Designing a minibinder for an ACT domain

An arginine in a loop of the target meets two binder aspartates at one edge of the site. The target is an ACT domain-containing protein from Phycisphaerales, and the binder has 65 residues, with a helix and several strands facing it. All structures and outcomes here come from computation, not experiment.

Target: MSQLVITAVGSDRPGLVDAFTGFLHDAGANIADSRMINLRGQFAILILVEADSDDVIRRIANEAVDAGNEVGLEVRIAGDKSIETRMQGQPYRVKVFAMDQPGIVHRVTHLLHQLKVNIEELATNLSAGSYSGTPLFTMNMLITIPRDVPVKQLKLELETLCDELNCDVDVDPATA

Starting binder: DRRDIYLVEATLRDEDSGESVDLTFRFDNEADAQLMLNMLVVAYEQFQEAAPDANFVLEMRIRRQ

This is the structural model for those sequences.
């Protein structure tokens, strides 16, 4: 059983979900779980897709964005990568600070995922900065760094990424 | 020594209106819980991109029962 997680966002209009799930069904997939979100006139759905064949999942991964666009949904996908659970590790707190933020959360969490680092908690906030009222975006994460991942290397990769994004990052042990 | 249940708990909130959505997903393994957490981040950023003037806040945690 192969899996794929899909998100789709669009304006809340009748029939959009039925058309898109029709595409998934016609491709030979099963919808194992889905959740709908409506906020501020925006509609999103998260869909866990399953199929007996990697070929079906690969086809959906290749075609879903275009199928969504035909019905007015912006679709994004992630495959079920071999994310290994690591129970042995040390807790760290990662704080990211930025003045202008779209895309930072995904870029940071994707890097952590690539490094096989689990995220335990994540919270974002946008507050008025103390200077001239410019908003300050912050993201605070509790992560578990596996024993076989060097903390120094993780910090370097996060700092390099945040330099590219014009943001600051702090990585500290999370102690009780 | 037991089957563990992992809960992915998330809140997406519009700070301007005070409207929020609470979501809970249940998994029997941590890898699927981490995958869902990653996709909740993707959904959050899609919401923010679709409404760039909005102030959406995301809070998530994974709990083991």
């Amino acid at each position: 059983m192969s899996q794929l997680v899909i998100t789709a966002v669009g304006s809340d209009r009748p029939g959009l979900v039925d058309a898109f799930t029709g595409f998934l069904h016609d491709a030979g997939a099963n919808i194992a779980d889905s959740r709908m979100i409506n906020l501020r006139g925006q509609f999103a759905i998260l869909i866990l897709v399953e199929a007996d064949s990697d070929d079906v999942i690969r086809r959906i991964a290749n075609e879903a964005v275009d199928a969504g666009n035909e019905v007015g949904l912006e679709v994004r996908i992630a495959g079920d990568k071999s994310i290994e659970t690591r129970m042995q590790g040390q807790p760290y707190r990662v704080k990211v600070f930025a003045m202008d933020q779209p895309g930072i959360v995904h870029r940071v969490t994707h890097l952590l995922h690539q490094l096989k680092v689990n995220i335990e908690e994540l919270a974002t906030n946008l507050s008025a900065g103390s200077y001239s009222g410019t908003p300050l975006f912050t993201m605070n994460m509790l992560i578990t760094i596996p024993r076989d991942v060097p903390v120094k290397q993780l910090k370097l990769e996060l700092e390099t990424l945040c330099d590219e994004l014009n943001c600051d990052v702090d990585v500290d042990p999370a102690t009780a | 020594d037991r089957r563990d249940i992992y809960l992915v708990e998330a809140t997406l909130r519009d700070e301007d209106s005070g409207e929020s959505v609470d979501l809970t997903f249940r998994f029997d393994n941590e890898a699927d819980a981490q995958l869902m957490l990653n996709m909740l981040v993707v959904a959050y950023e899609q919401f923010q991109e679709a409404a760039p003037d909005a102030n959406f806040v995301l809070e998530m945690r994974i709990r083991r029962q």

That arginine is target R40. Residues are the binder's unless marked as the target's. Each design edits the running best, initially the starting binder, and is compared with it.

1. What do L12I and V57S do to predicted binding? Result: Nothing notable. In the first strand, isoleucine rests against target L39 as leucine does, while position 57 only grazes target T124 with either side chain. Neither edit is kept.

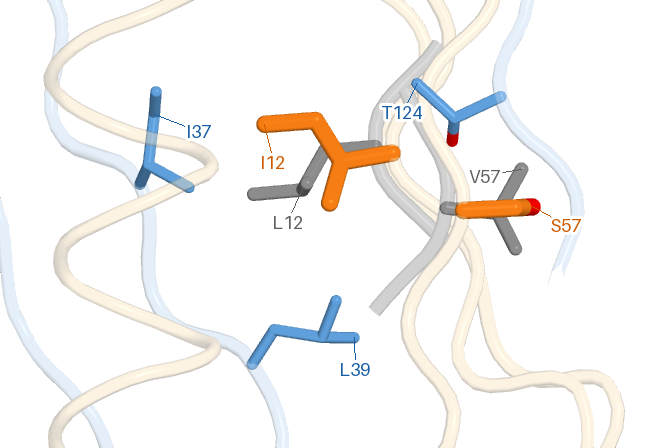
L12I and V57S near target I37, L39 and T124, with old side chains gray, new ones orange and target residues blue, as in all close-ups. Here and below, any dashes link polar atoms that lie close in one sampled model; only those that persist from model to model count as bonds in the text.

2. Are A31M and E59F bad news for predicted binding? Result: Neither good nor bad. Methionine reaches from the helix to target I83, which alanine only brushes, and strand position 59 still meets target A123. V21 and M39 lose some packing, and the running best stands.

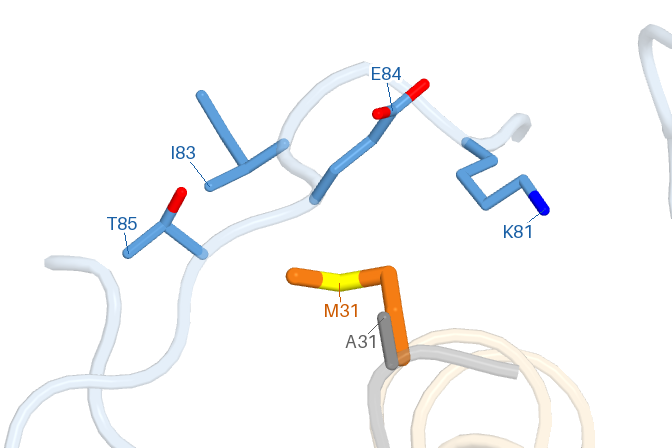
A31M with target K81, I83, E84 and T85.

3. Do L35Y and M36D improve the modelled affinity? Result: No, it is steady. In the helix, tyrosine keeps leucine's contact with target V5, adds target A78, K81 and I83, and hydrogen-bonds to the A78 backbone. Aspartate gives up methionine's faint touch on target L46. The extra contacts bring no net gain, and both edits are dropped.

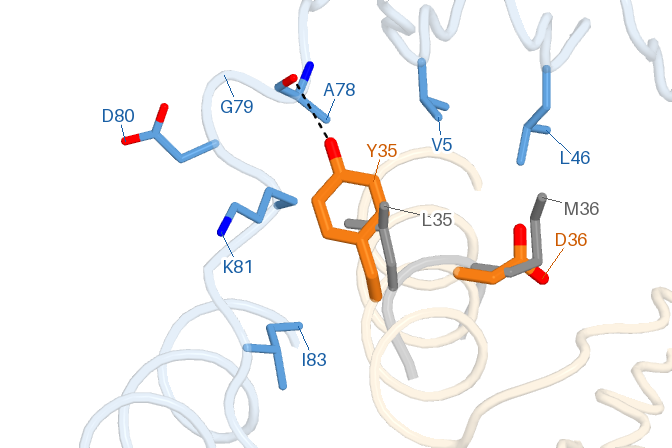
L35Y and M36D near target V5, L46, A78, K81 and I83.

4. What outcome for binding would you anticipate from Y6R and Q34I? Result: A large predicted decline, with no reliable placement of the binder. Helix residue Q34 lies against target N118 and I119 and hydrogen-bonds to the I119 backbone, which an isoleucine side chain cannot do. Y6 has no lasting target contact but may support the binder's fold, so either edit could be responsible. Both are discarded.

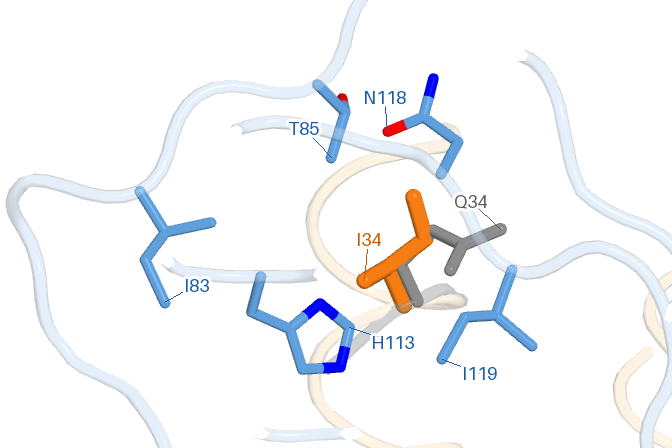
Q34I with target H113, N118 and I119.

5. Is the N38G design expected to keep, gain or lose binding? Result: Likely to gain. In the helix, asparagine only skims target T109, H113 and I119, and glycine skims just H113. Nearby Q34 gains a hydrogen bond to that histidine, so removing the side chain may let the helix settle better. This becomes the running best.

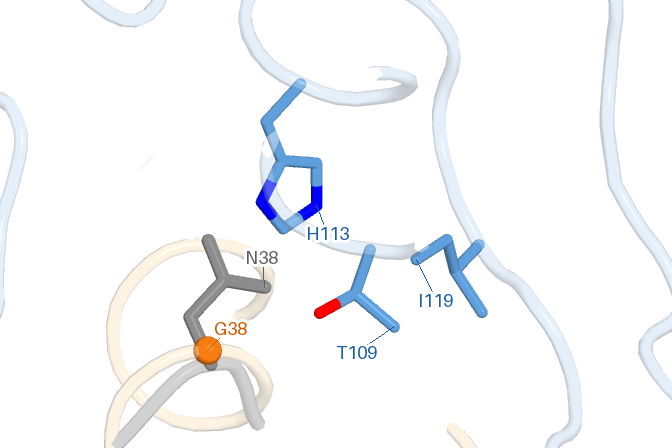
N38G with target T109, H113 and I119.

6. Tighter or looser predicted binding after L35R and A43L? Result: Tighter. Position 35 trades a contact with target G79 for one with target V5 and a hydrogen bond to target Q3, which suits arginine's long stem and polar tip. Further along the helix, position 43 shifts from target L46 to T7, while F25 and M36 pick up L46. The credit cannot be divided, and both edits carry forward.

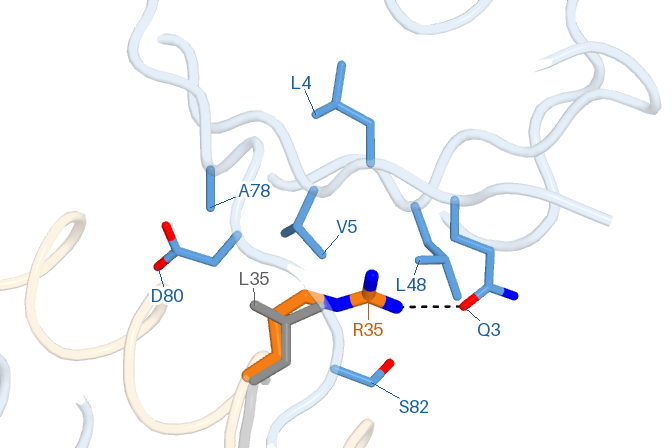
L35R with target Q3, V5 and A78.

7. What do L58Q and I62R do to predicted binding? Result: They weaken it greatly, leaving no trustworthy bound arrangement. L58 and I62 sit in the third strand, pairing backbone to backbone with target T124 and E120 respectively, and L58 also covers target L122. Polar replacements may unsettle this strand or the binder's core. Neither is kept.

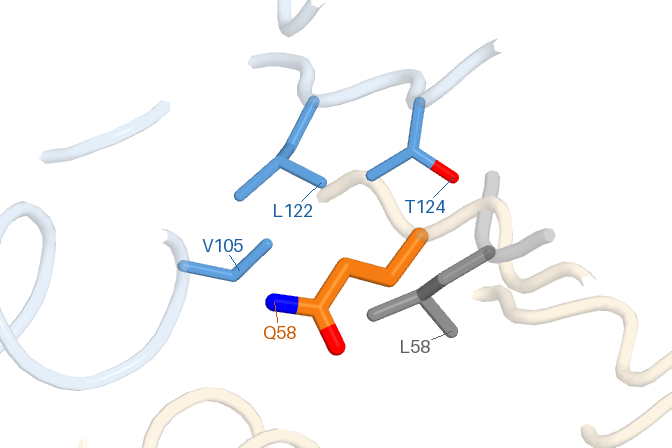
L58Q laid onto the earlier design's pose, with target V105, L122 and T124.

8. Are E45P and E59Q bad news for predicted binding? Result: Yes, very bad. E45 touches target G103 and H106 and hydrogen-bonds to the H106 backbone at the start of a helix, a favorable place for negative charge. Proline meets only target P102 and may distort the binder's helix. Since position 59 still contacts target A123, proline is the likelier cause. The running best stands.

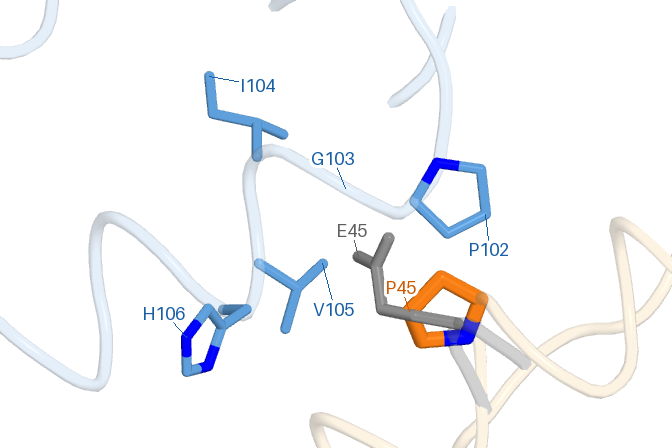
E45P with target P102, G103, V105 and H106.

9. Does D16E improve the modelled affinity? Result: No, it is steady. Either acid forms the salt bridge with target R40, probably because the binder's loop can absorb the extra length. D16 stays.

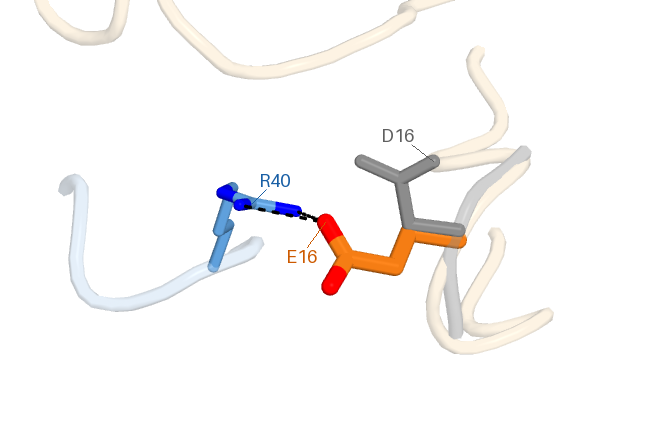
D16E with target R40.

10. What would you anticipate from L12F and D53E? Result: Essentially no change in predicted binding. Phenylalanine makes less contact with target L39 than leucine does, and loop position 53 only grazes target R40 with either acid. The edits are set aside.

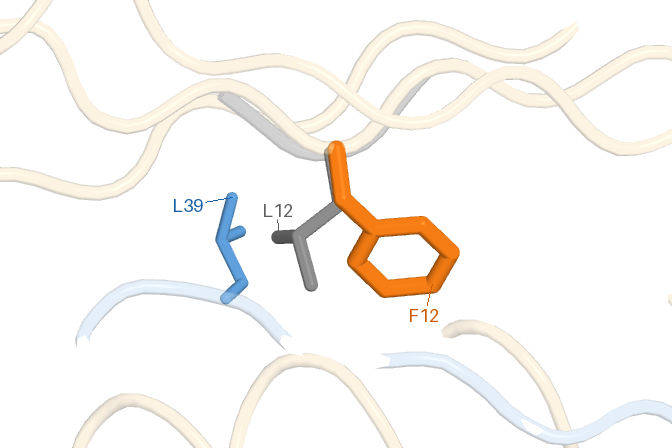
L12F with target L39.

11. Is the design with L37A and V41I expected to keep, gain or lose binding? Result: Likely to lose. Alanine is too short to reach target I119, which leucine covers. Position 41 moves from target V105 and H106 to T109 and L122, and Q34 loses its bond to target H113. The helix seems less well seated, through either edit or both, and neither is kept.

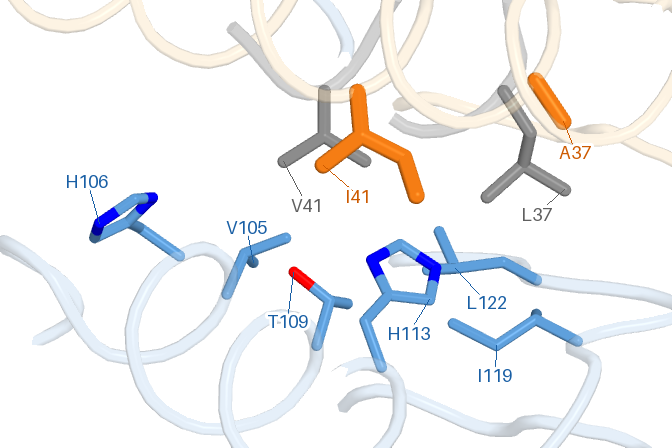
L37A and V41I with target V105, H106, T109, H113, I119 and L122.

12. Tighter or looser predicted binding after Q46D and E59K? Result: Neither, really. In the helix, aspartate gains a salt bridge with target R76 but gives up glutamine's hydrogen bonds to target T7 and the E74 backbone, perhaps an even trade. Position 59 meets target A123 despite its reversed charge. The running best stands.

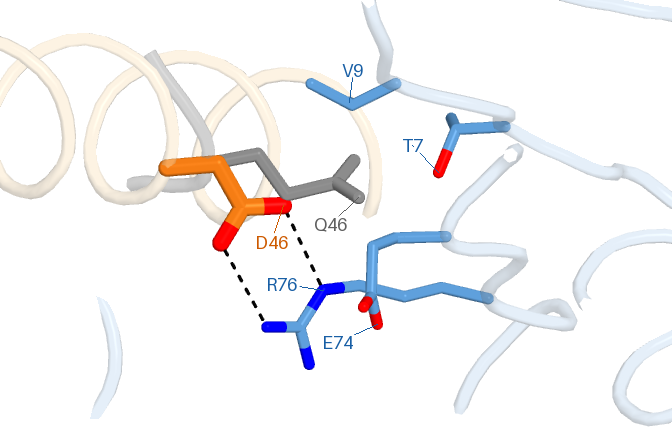
Q46D with target T7, V9, E74 and R76.

13. What do F47Y and F56M do to predicted binding? Result: It holds steady. Tyrosine keeps the helix's ring against target I37, L39, Q42 and A44 and adds a hydrogen bond to the Q42 backbone. In the third strand, methionine retains target L39 but loses R40. Neither edit carries forward.

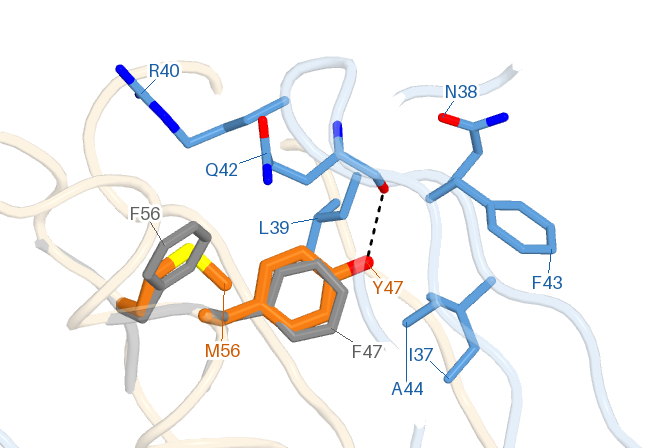
F47Y and F56M with target I37, L39, R40, Q42 and A44.

14. Is F47D bad news for predicted binding? Result: Yes. Aspartate leaves target I37 and L39 and hardly reaches target V9, Q42 and A44. A short, charged side chain is probably a poor match for this largely nonpolar patch. F47 stays.

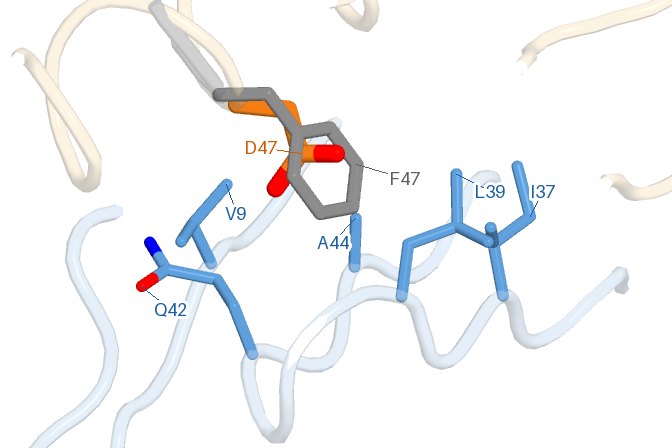
F47D with target V9, I37, L39, Q42 and A44.

15. Do E30N and A31G improve the modelled affinity? Result: Yes. Early in the helix, asparagine keeps glutamate's hydrogen bond to target N118, adds one to target T85, touches target M87 and removes a negative charge near target E120. Glycine turns alanine's glancing contact with target I83 into a backbone hydrogen bond. Less repulsion and a closer approach may both help, and the pair gives a new running best.

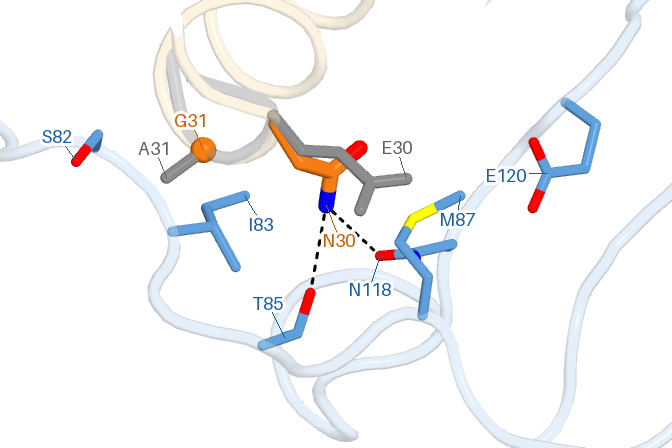
E30N and A31G with target I83, T85, M87, N118 and E120.

16. What would you anticipate from F47L? Result: Essentially no change in predicted binding. Leucine sits against target V9 and A44, losing the ring's contacts with target I37, L39 and Q42. Set beside the tyrosine and aspartate designs, this suggests that nonpolar bulk matters more than a ring. F47 is retained.

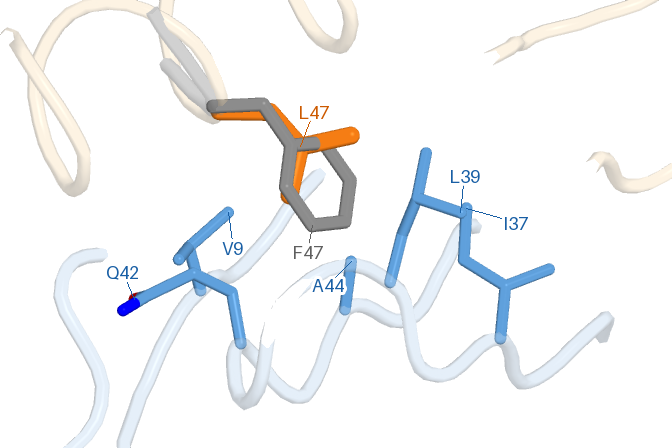
F47L with target V9, I37, L39, Q42 and A44.

17. Is the design with N30W and V41T expected to keep, gain or lose binding? Result: Likely to lose a great deal. Tryptophan lies against target I119, without asparagine's bonds to target T85 and N118, and G31 loses its bond to target I83. The more polar threonine loses valine's hold on target V105 and H106. Either edit could be displacing the helix, and both are dropped.

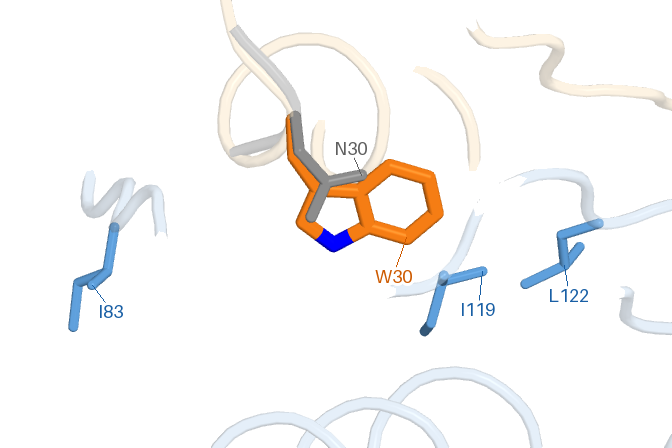
N30W with target I83, I119 and L122, the old binder laid onto the new pose.

The overall best is design 15, which carries E30N, A31G, L35R, N38G and A43L. It is predicted to bind far better than the starting binder, with a confidently modelled interface.

Final binder: DRRDIYLVEATLRDEDSGESVDLTFRFDNNGDAQRMLGMLVVLYEQFQEAAPDANFVLEMRIRRQ

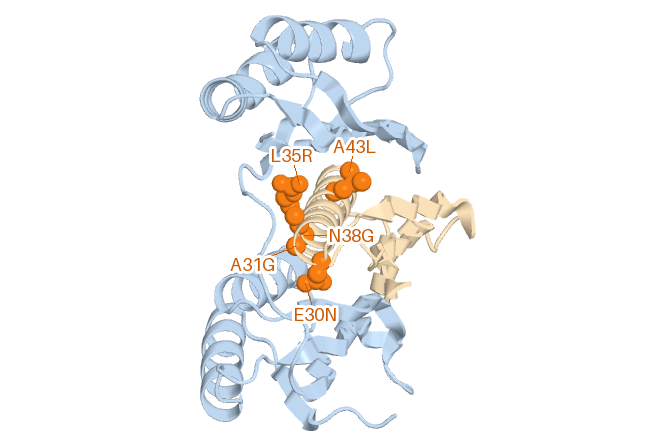
The final complex, target pale blue and binder pale orange, with side chains that differ from the start as orange spheres.

What does this target want from a binder? The predictions favor a closely seated helix, with glycine at 38 near target H113, and a compact, neutral hydrogen-bonding residue at 30 together with glycine at 31. They also favor R35 with L43, facing target Q3, V5 and T7. Position 47 needs nonpolar bulk, whether aromatic or leucine.

The declines from paired edits argue, less specifically, for keeping Q34 and E45 to bond with the target backbone, L37 and V41 to cover target I119 and V105, and hydrophobic L58 and I62 in the strand that pairs with target residues 120 to 124. Acids at 14 and 16 complement target R40, while position 59 appears permissive.

The predictions disfavor aspartate at 47 and, with the same caution about pairs, proline at 45, tryptophan at 30 and polar side chains at 41, 58 and 62. Added contacts alone do not ensure a predicted gain.